Design review of a minibinder against an archaeal PadR family regulator

The target is a PadR family transcriptional regulator from Candidatus Bathyarchaeota archaeon.

Target sequence: MNLKEMTQDSKAANSGLSIDAIENRIVKEFLDIIILLELKDKGELSGYDIAVLQHKKFNFSLSPGTVYATLYAMERRGLIEGHNDTKKTVFHLTEKGGASLENLKRIAPELIDFTKCLFPV

Starting binder sequence: MSARERRRRAILKQKKEYFERQDRQMEEFIEEAKGDPERQRRIRRMFRDFRREAEKRFEKLLEED

In silico complex, binder last:
Amino acid sequence: MNLKEMTQDSKAANSGLSIDAIENRIVKEFLDIIILLELKDKGELSGYDIAVLQHKKFNFSLSPGTVYATLYAMERRGLIEGHNDTKKTVFHLTEKGGASLENLKRIAPELIDFTKCLFPV
Amino acid sequence: MSARERRRRAILKQKKEYFERQDRQMEEFIEEAKGDPERQRRIRRMFRDFRREAEKRFEKLLEED
Repeated sequence: MNLKEMTQDSKAANSGLSIDAIENRIVKEFLDIIILLELKDKGELSGYDIAVLQHKKFNFSLSPGTVYATLYAMERRGLIEGHNDTKKTVFHLTEKGGASLENLKRIAPELIDFTKCLFPV
Repeated sequence: MSARERRRRAILKQKKEYFERQDRQMEEFIEEAKGDPERQRRIRRMFRDFRREAEKRFEKLLEED
């Protein structure tokens, strides 16, 4: 697959220049950071718990595929660890995940200033 | 056909399409996890959890209250 085969996503992006569509793109792009923050705050969460919190906080729904892909990538990076309870898989931060979040907190002011450069207002 | 019947048909169609899409996504992730049974079990469990909650949402939409 190449960039041309992603034209359907480009069409959605063109029709999706509304504030809602752009916010959705931002949340999906930074979902790993958002999950780190939620796990720091809550301790342990299932994939469904994460989707519920995202819906409440950002007013949009994540598919199971998006949640799984993000959690799997985060596990492979060593940022989170999953385990099974009786009914569902829950995740918690690893030591590396916690350290990564502390680093993100330290650089967050610079990131905020950078985003202001994207929108010259 | 009444407005109520049209709405009900639309919801049932959305439900069918939603679960068909979820099933395809799950199968893709299961295939990517070929050779890793524990990861496959986690995938199936997470999709099951989402399915259970989506069923509740569609049931609520089909009620008149």

All structures and binding outcomes here were predicted by computation, and none was measured.

The first step was R57->A, in the binder's second helix, where the arginine had no consistent contact with the target. The modelled interface was essentially unchanged, and the starting design remained the parent. Alanine rested against target M6, apparently too small a contact to matter.

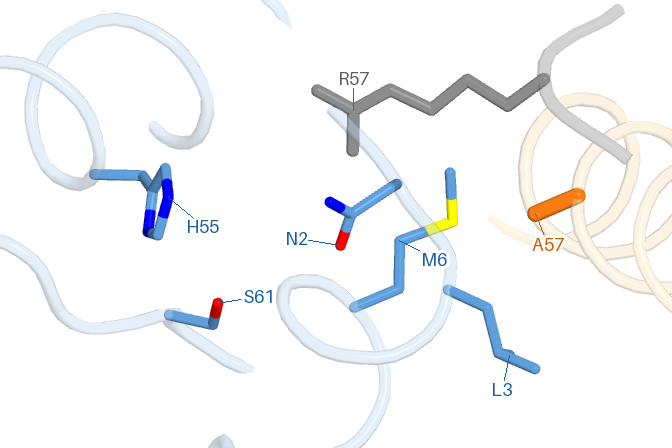
R57->A near target L3 and M6, with the old side chain gray, the new one orange and target residues blue. Dashes in these pictures mark polar contacts in a single prediction; the discussion ignores those that don't recur across predictions.

Q25->E, in the first helix, replaced a glutamine that only grazed target S63 and G65. The modelled interaction got stronger, and this became the parent. Glutamate hydrogen-bonded to S63 and to the backbone of G65, and packed against that glycine. A target helix begins here, and a carboxylate probably suits the exposed backbone NH groups and partial positive charge typical of such a site.

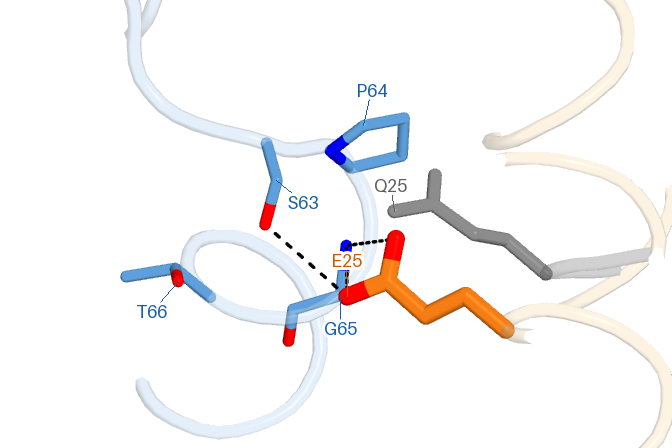
Q25->E beside target S63, P64, G65 and T66.

Q14->S/L61->T shortened two side chains, one on each binder helix, that both leaned on target L3. The modelled interface held steady, and the parent was kept. Neither new residue maintained a target contact, suggesting that this packing on L3 contributed little.

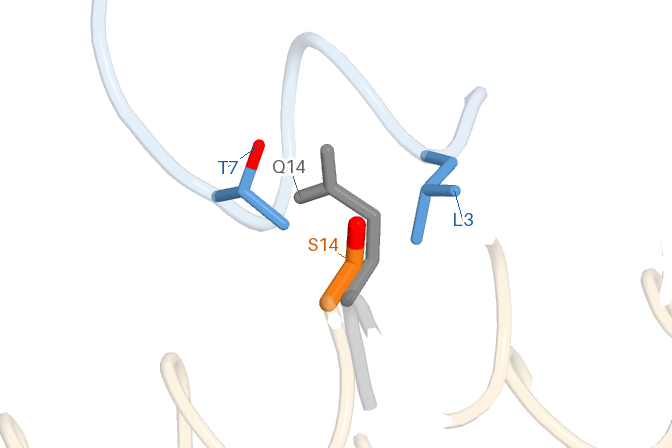
Q14->S with target L3 and T7.

Next came Q22->F, at a first-helix glutamine that lay against target P64. The modelled interface deteriorated, and the mutation was dropped. The binder could no longer be placed with confidence, so there were no reliable contacts to explain the loss.

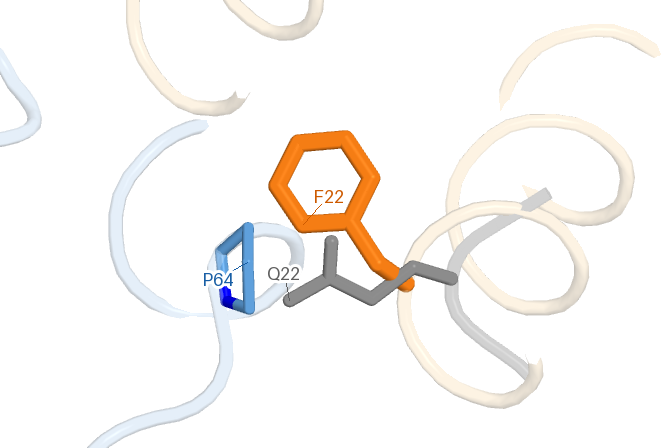
Q22->F next to target P64.

Q22->Y put tyrosine in place of the same glutamine on P64. The modelled interaction got weaker, again with no dependable placement, and Q22 stayed. Aromatic rings often stack well on proline, but both results suggest that this spot may lack room for one.

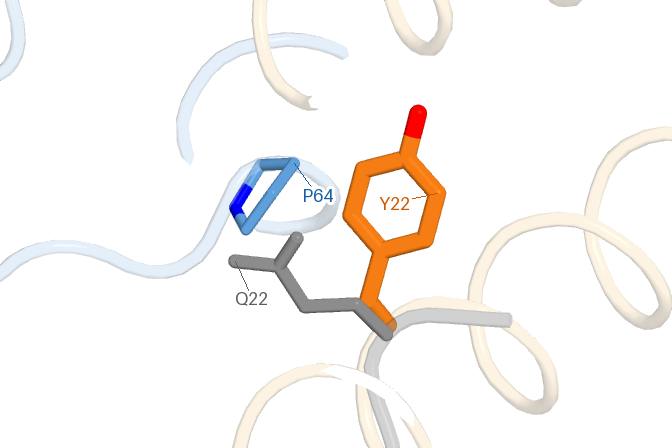
Q22->Y next to target P64.

R57->H changed an arginine that, in the current parent, lay against target M1 and M6. The modelled interaction was about as strong as before, so the parent stood. Histidine packed on M1 and hydrogen-bonded to its backbone, but a bond to a presumably mobile chain end may be worth little.

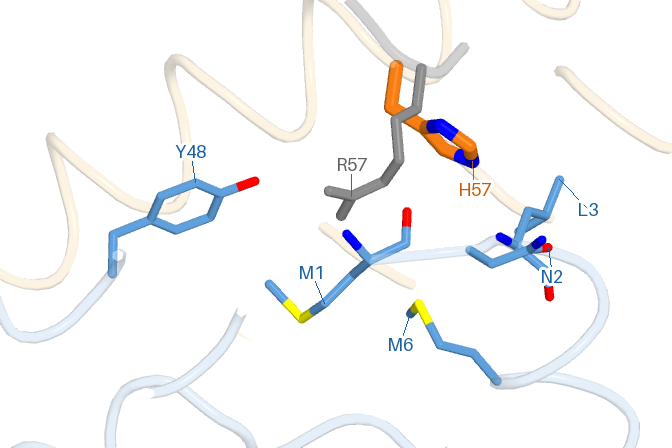
R57->H near target M1, L3 and M6.

F50->Y/A54->M altered neighboring turns of the second helix. F50 sat among target G47, Y48, A51, P64 and V67, while A54 just brushed M6. There was no real change in the modelled interface, and the pair was set aside. Tyrosine kept Y48, A51 and P64 but lost G47 and V67, and methionine reached M6 and Y48. The effects may have cancelled, or both may have been small.

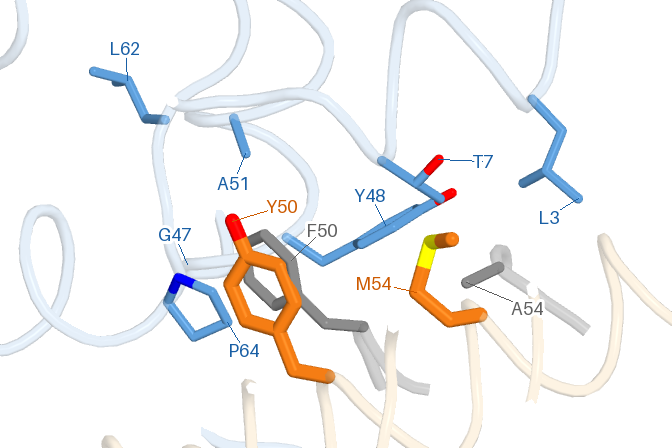
F50->Y/A54->M among target residues including G47, Y48, A51 and P64.

R57->G removed the side chain that touched target M1 and M6. The modelled interaction stayed level, and the parent was retained. Glycine made no lasting contact. With alanine, histidine and glycine all tolerated, position 57 appeared to carry little of the interface.

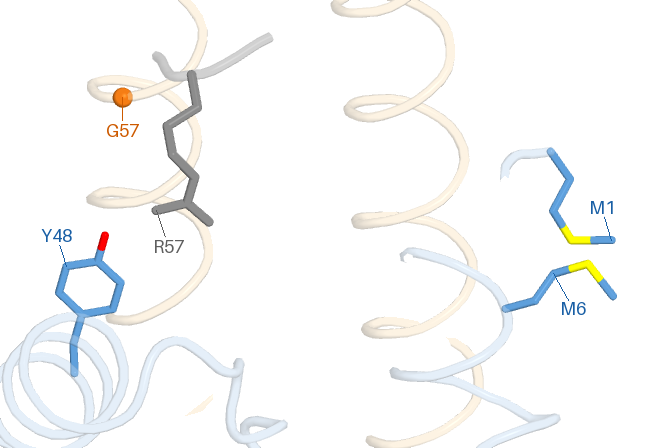
R57->G with target M1, M6 and Y48.

M46->F, in the second helix, replaced a methionine resting on target G47 and F91. The modelled interface improved, making this the new parent. Phenylalanine kept those contacts and added Y68 and L71, probably filling a hydrophobic hollow better than the slimmer, more flexible methionine. Elsewhere, binder R21 met target S63, binder F47 met Y68 and binder E53 hydrogen-bonded to target S46, while binder R39 lost its hydrogen bond to Y68.

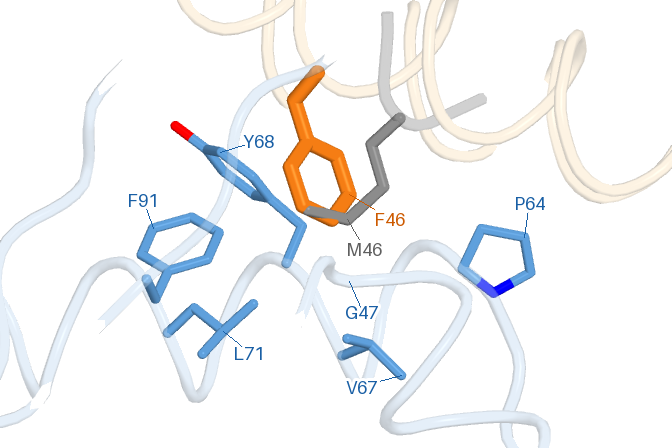
M46->F surrounded by target G47, P64, V67, Y68, L71 and F91.

R39->I, earlier in that helix, exchanged an arginine that packed against and hydrogen-bonded to target Y72. The modelled interaction was neither stronger nor weaker, and R39 stayed. Isoleucine only skimmed Y68 and Y72, while binder F46 traded target F91 for P64 and V67. The bond to Y72 thus seemed dispensable, perhaps because water could replace it.

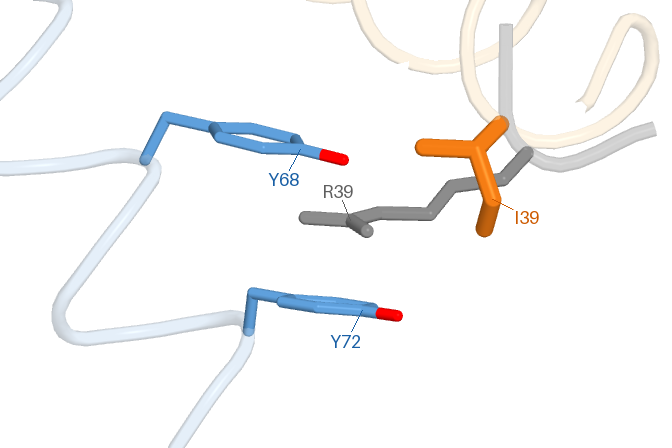
R39->I beside target Y68 and Y72.

F47->W/E53->M changed two second-helix residues. F47 touched target P64, G65 and Y68. E53 packed on target Y48, hydrogen-bonded to S46 and formed a salt bridge with K88, but also sat near the like charge of target D49. The modelled interface came out much the same, and neither mutation was kept. Tryptophan reproduced the phenylalanine's contacts, and methionine retained only Y48. Relief from charge repulsion may have offset the lost polar bonds.

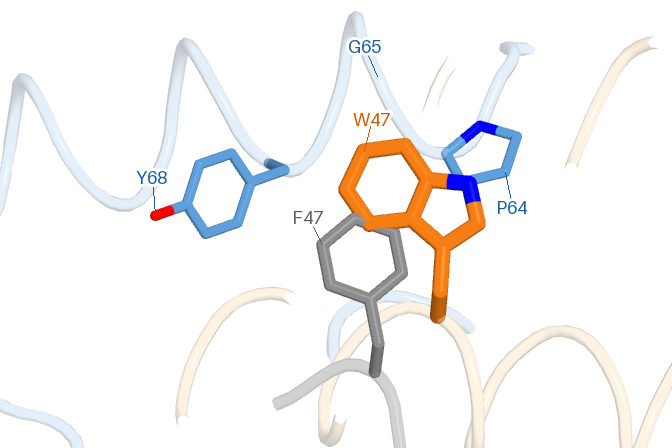
F47->W against target P64, G65 and Y68.

F29->Y added a hydroxyl to a first-helix ring lying across target G65, Y68 and A69. This left the modelled interaction about where it was, and the parent unchanged. Tyrosine preserved the packing and hydrogen-bonded to the G65 backbone, a gain that may only have repaid the cost of taking the hydroxyl out of water.

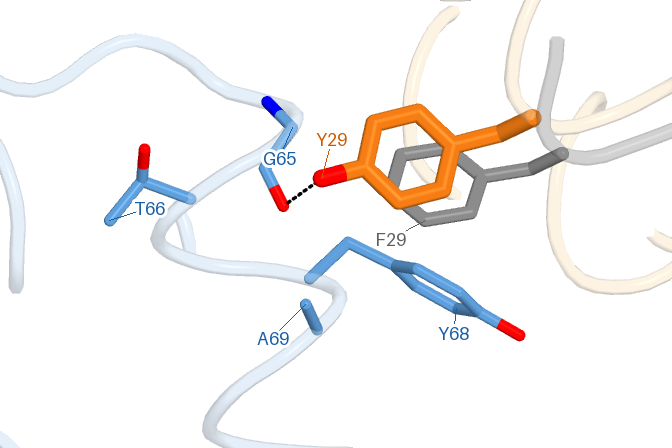
F29->Y over target G65, T66, Y68 and A69.

F50->Y was then tried alone, at the ring lodged among target G47, Y48, A51, P64 and V67. The modelled interface showed no clear shift, so F50 remained. Tyrosine held every contact except V67 and formed no hydrogen bond to the target. The site seemed to accept the hydroxyl without having a use for it.

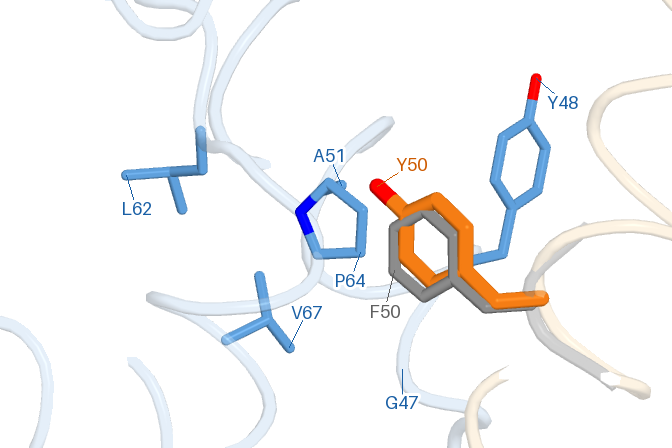
F50->Y among target G47, Y48, A51, L62, P64 and V67.

E25->W/F29->V replaced both the glutamate bonded to target S63 and G65 and the ring covering G65, Y68 and A69. The modelled interface deteriorated sharply, and the pair was discarded. No trustworthy binding position emerged. Tryptophan cannot supply the carboxylate's bonds and valine offers much less surface than a ring, so either or both could have been responsible.

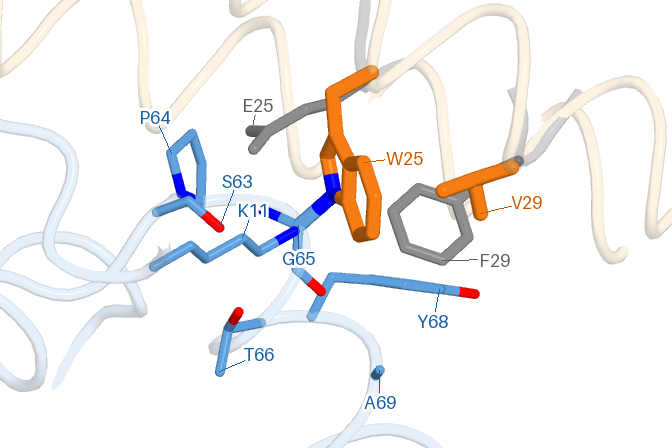
E25->W/F29->V near target S63, G65, Y68 and A69.

Q14->E/A54->Q changed a glutamine with no stable target contact in this parent and an alanine touching target Y48. The modelled interaction got stronger, and the double mutant became the parent. E14 packed on target L3 and Q54 on Y48. Binder I11 also reached L3, binder R21 left S63 to hydrogen-bond with the backbone of target T7, and binder F46 exchanged target F91 for P64. A better fit against the target's N-terminal helix may have helped, but the contacts did not clearly explain the gain, and neither mutation was tested alone.

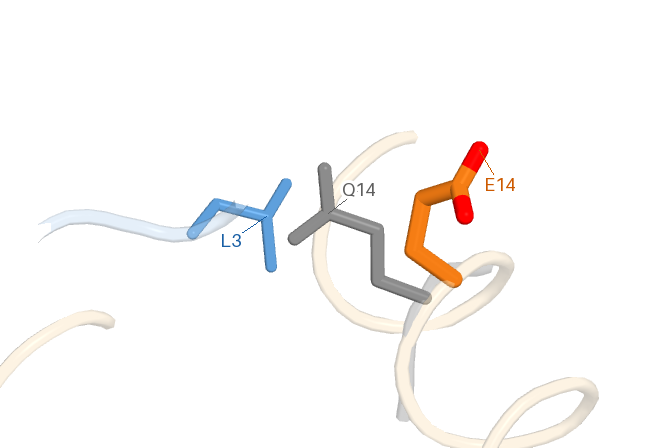
Q14->E near target L3, with the old binder superimposed on the new pose.

E53->G removed a side chain that now only packed on target Y48. The modelled interface was little altered, and the parent was kept. Glycine scarcely reached Y48, while binder R45 and D49 gained hydrogen bonds to target T89, the latter through the threonine's backbone. These may have compensated, or E53 may simply have mattered little.

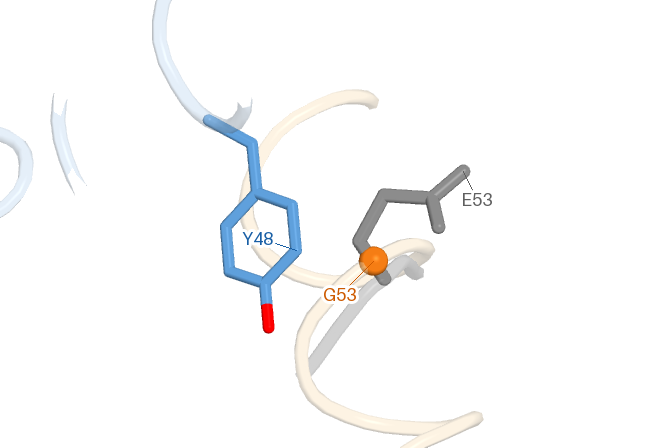
E53->G beside target Y48.

The best design overall carried Q14->E/Q25->E/M46->F/A54->Q. Its modelled interface was confidently predicted and greatly improved over the start.

Final binder sequence: MSARERRRRAILKEKKEYFERQDREMEEFIEEAKGDPERQRRIRRFFRDFRREQEKRFEKLLEED

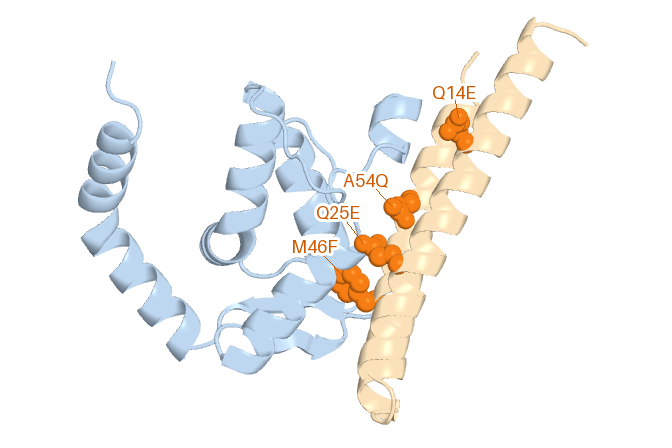
The final complex, with the target pale blue, the binder pale orange and side chains that differ from the start as orange spheres.

The predictions favor a binder with an aromatic core over the target surface formed by G47, Y48 and the helix running from P64 to L71. Phenylalanine at binder position 46, reaching target Y68 and L71, was preferred to methionine. Rings at binder 29, 47 and 50 completed that core, with no evident benefit from tyrosine at 29 or 50, or from tryptophan at 47 in the pair tested. Beside the core, the models favor glutamate at binder 25, hydrogen-bonded to target S63 and the G65 backbone.

Binder E14 and Q54, against target L3 and Y48, were favored as a pair. Binder positions 39, 53, 57 and 61 appeared tolerant, and extra hydrogen bonds alone did not guarantee stronger predicted binding. The models argue against phenylalanine or tyrosine in place of binder Q22 next to target P64, and most strongly against exchanging E25 and F29 together for tryptophan and valine.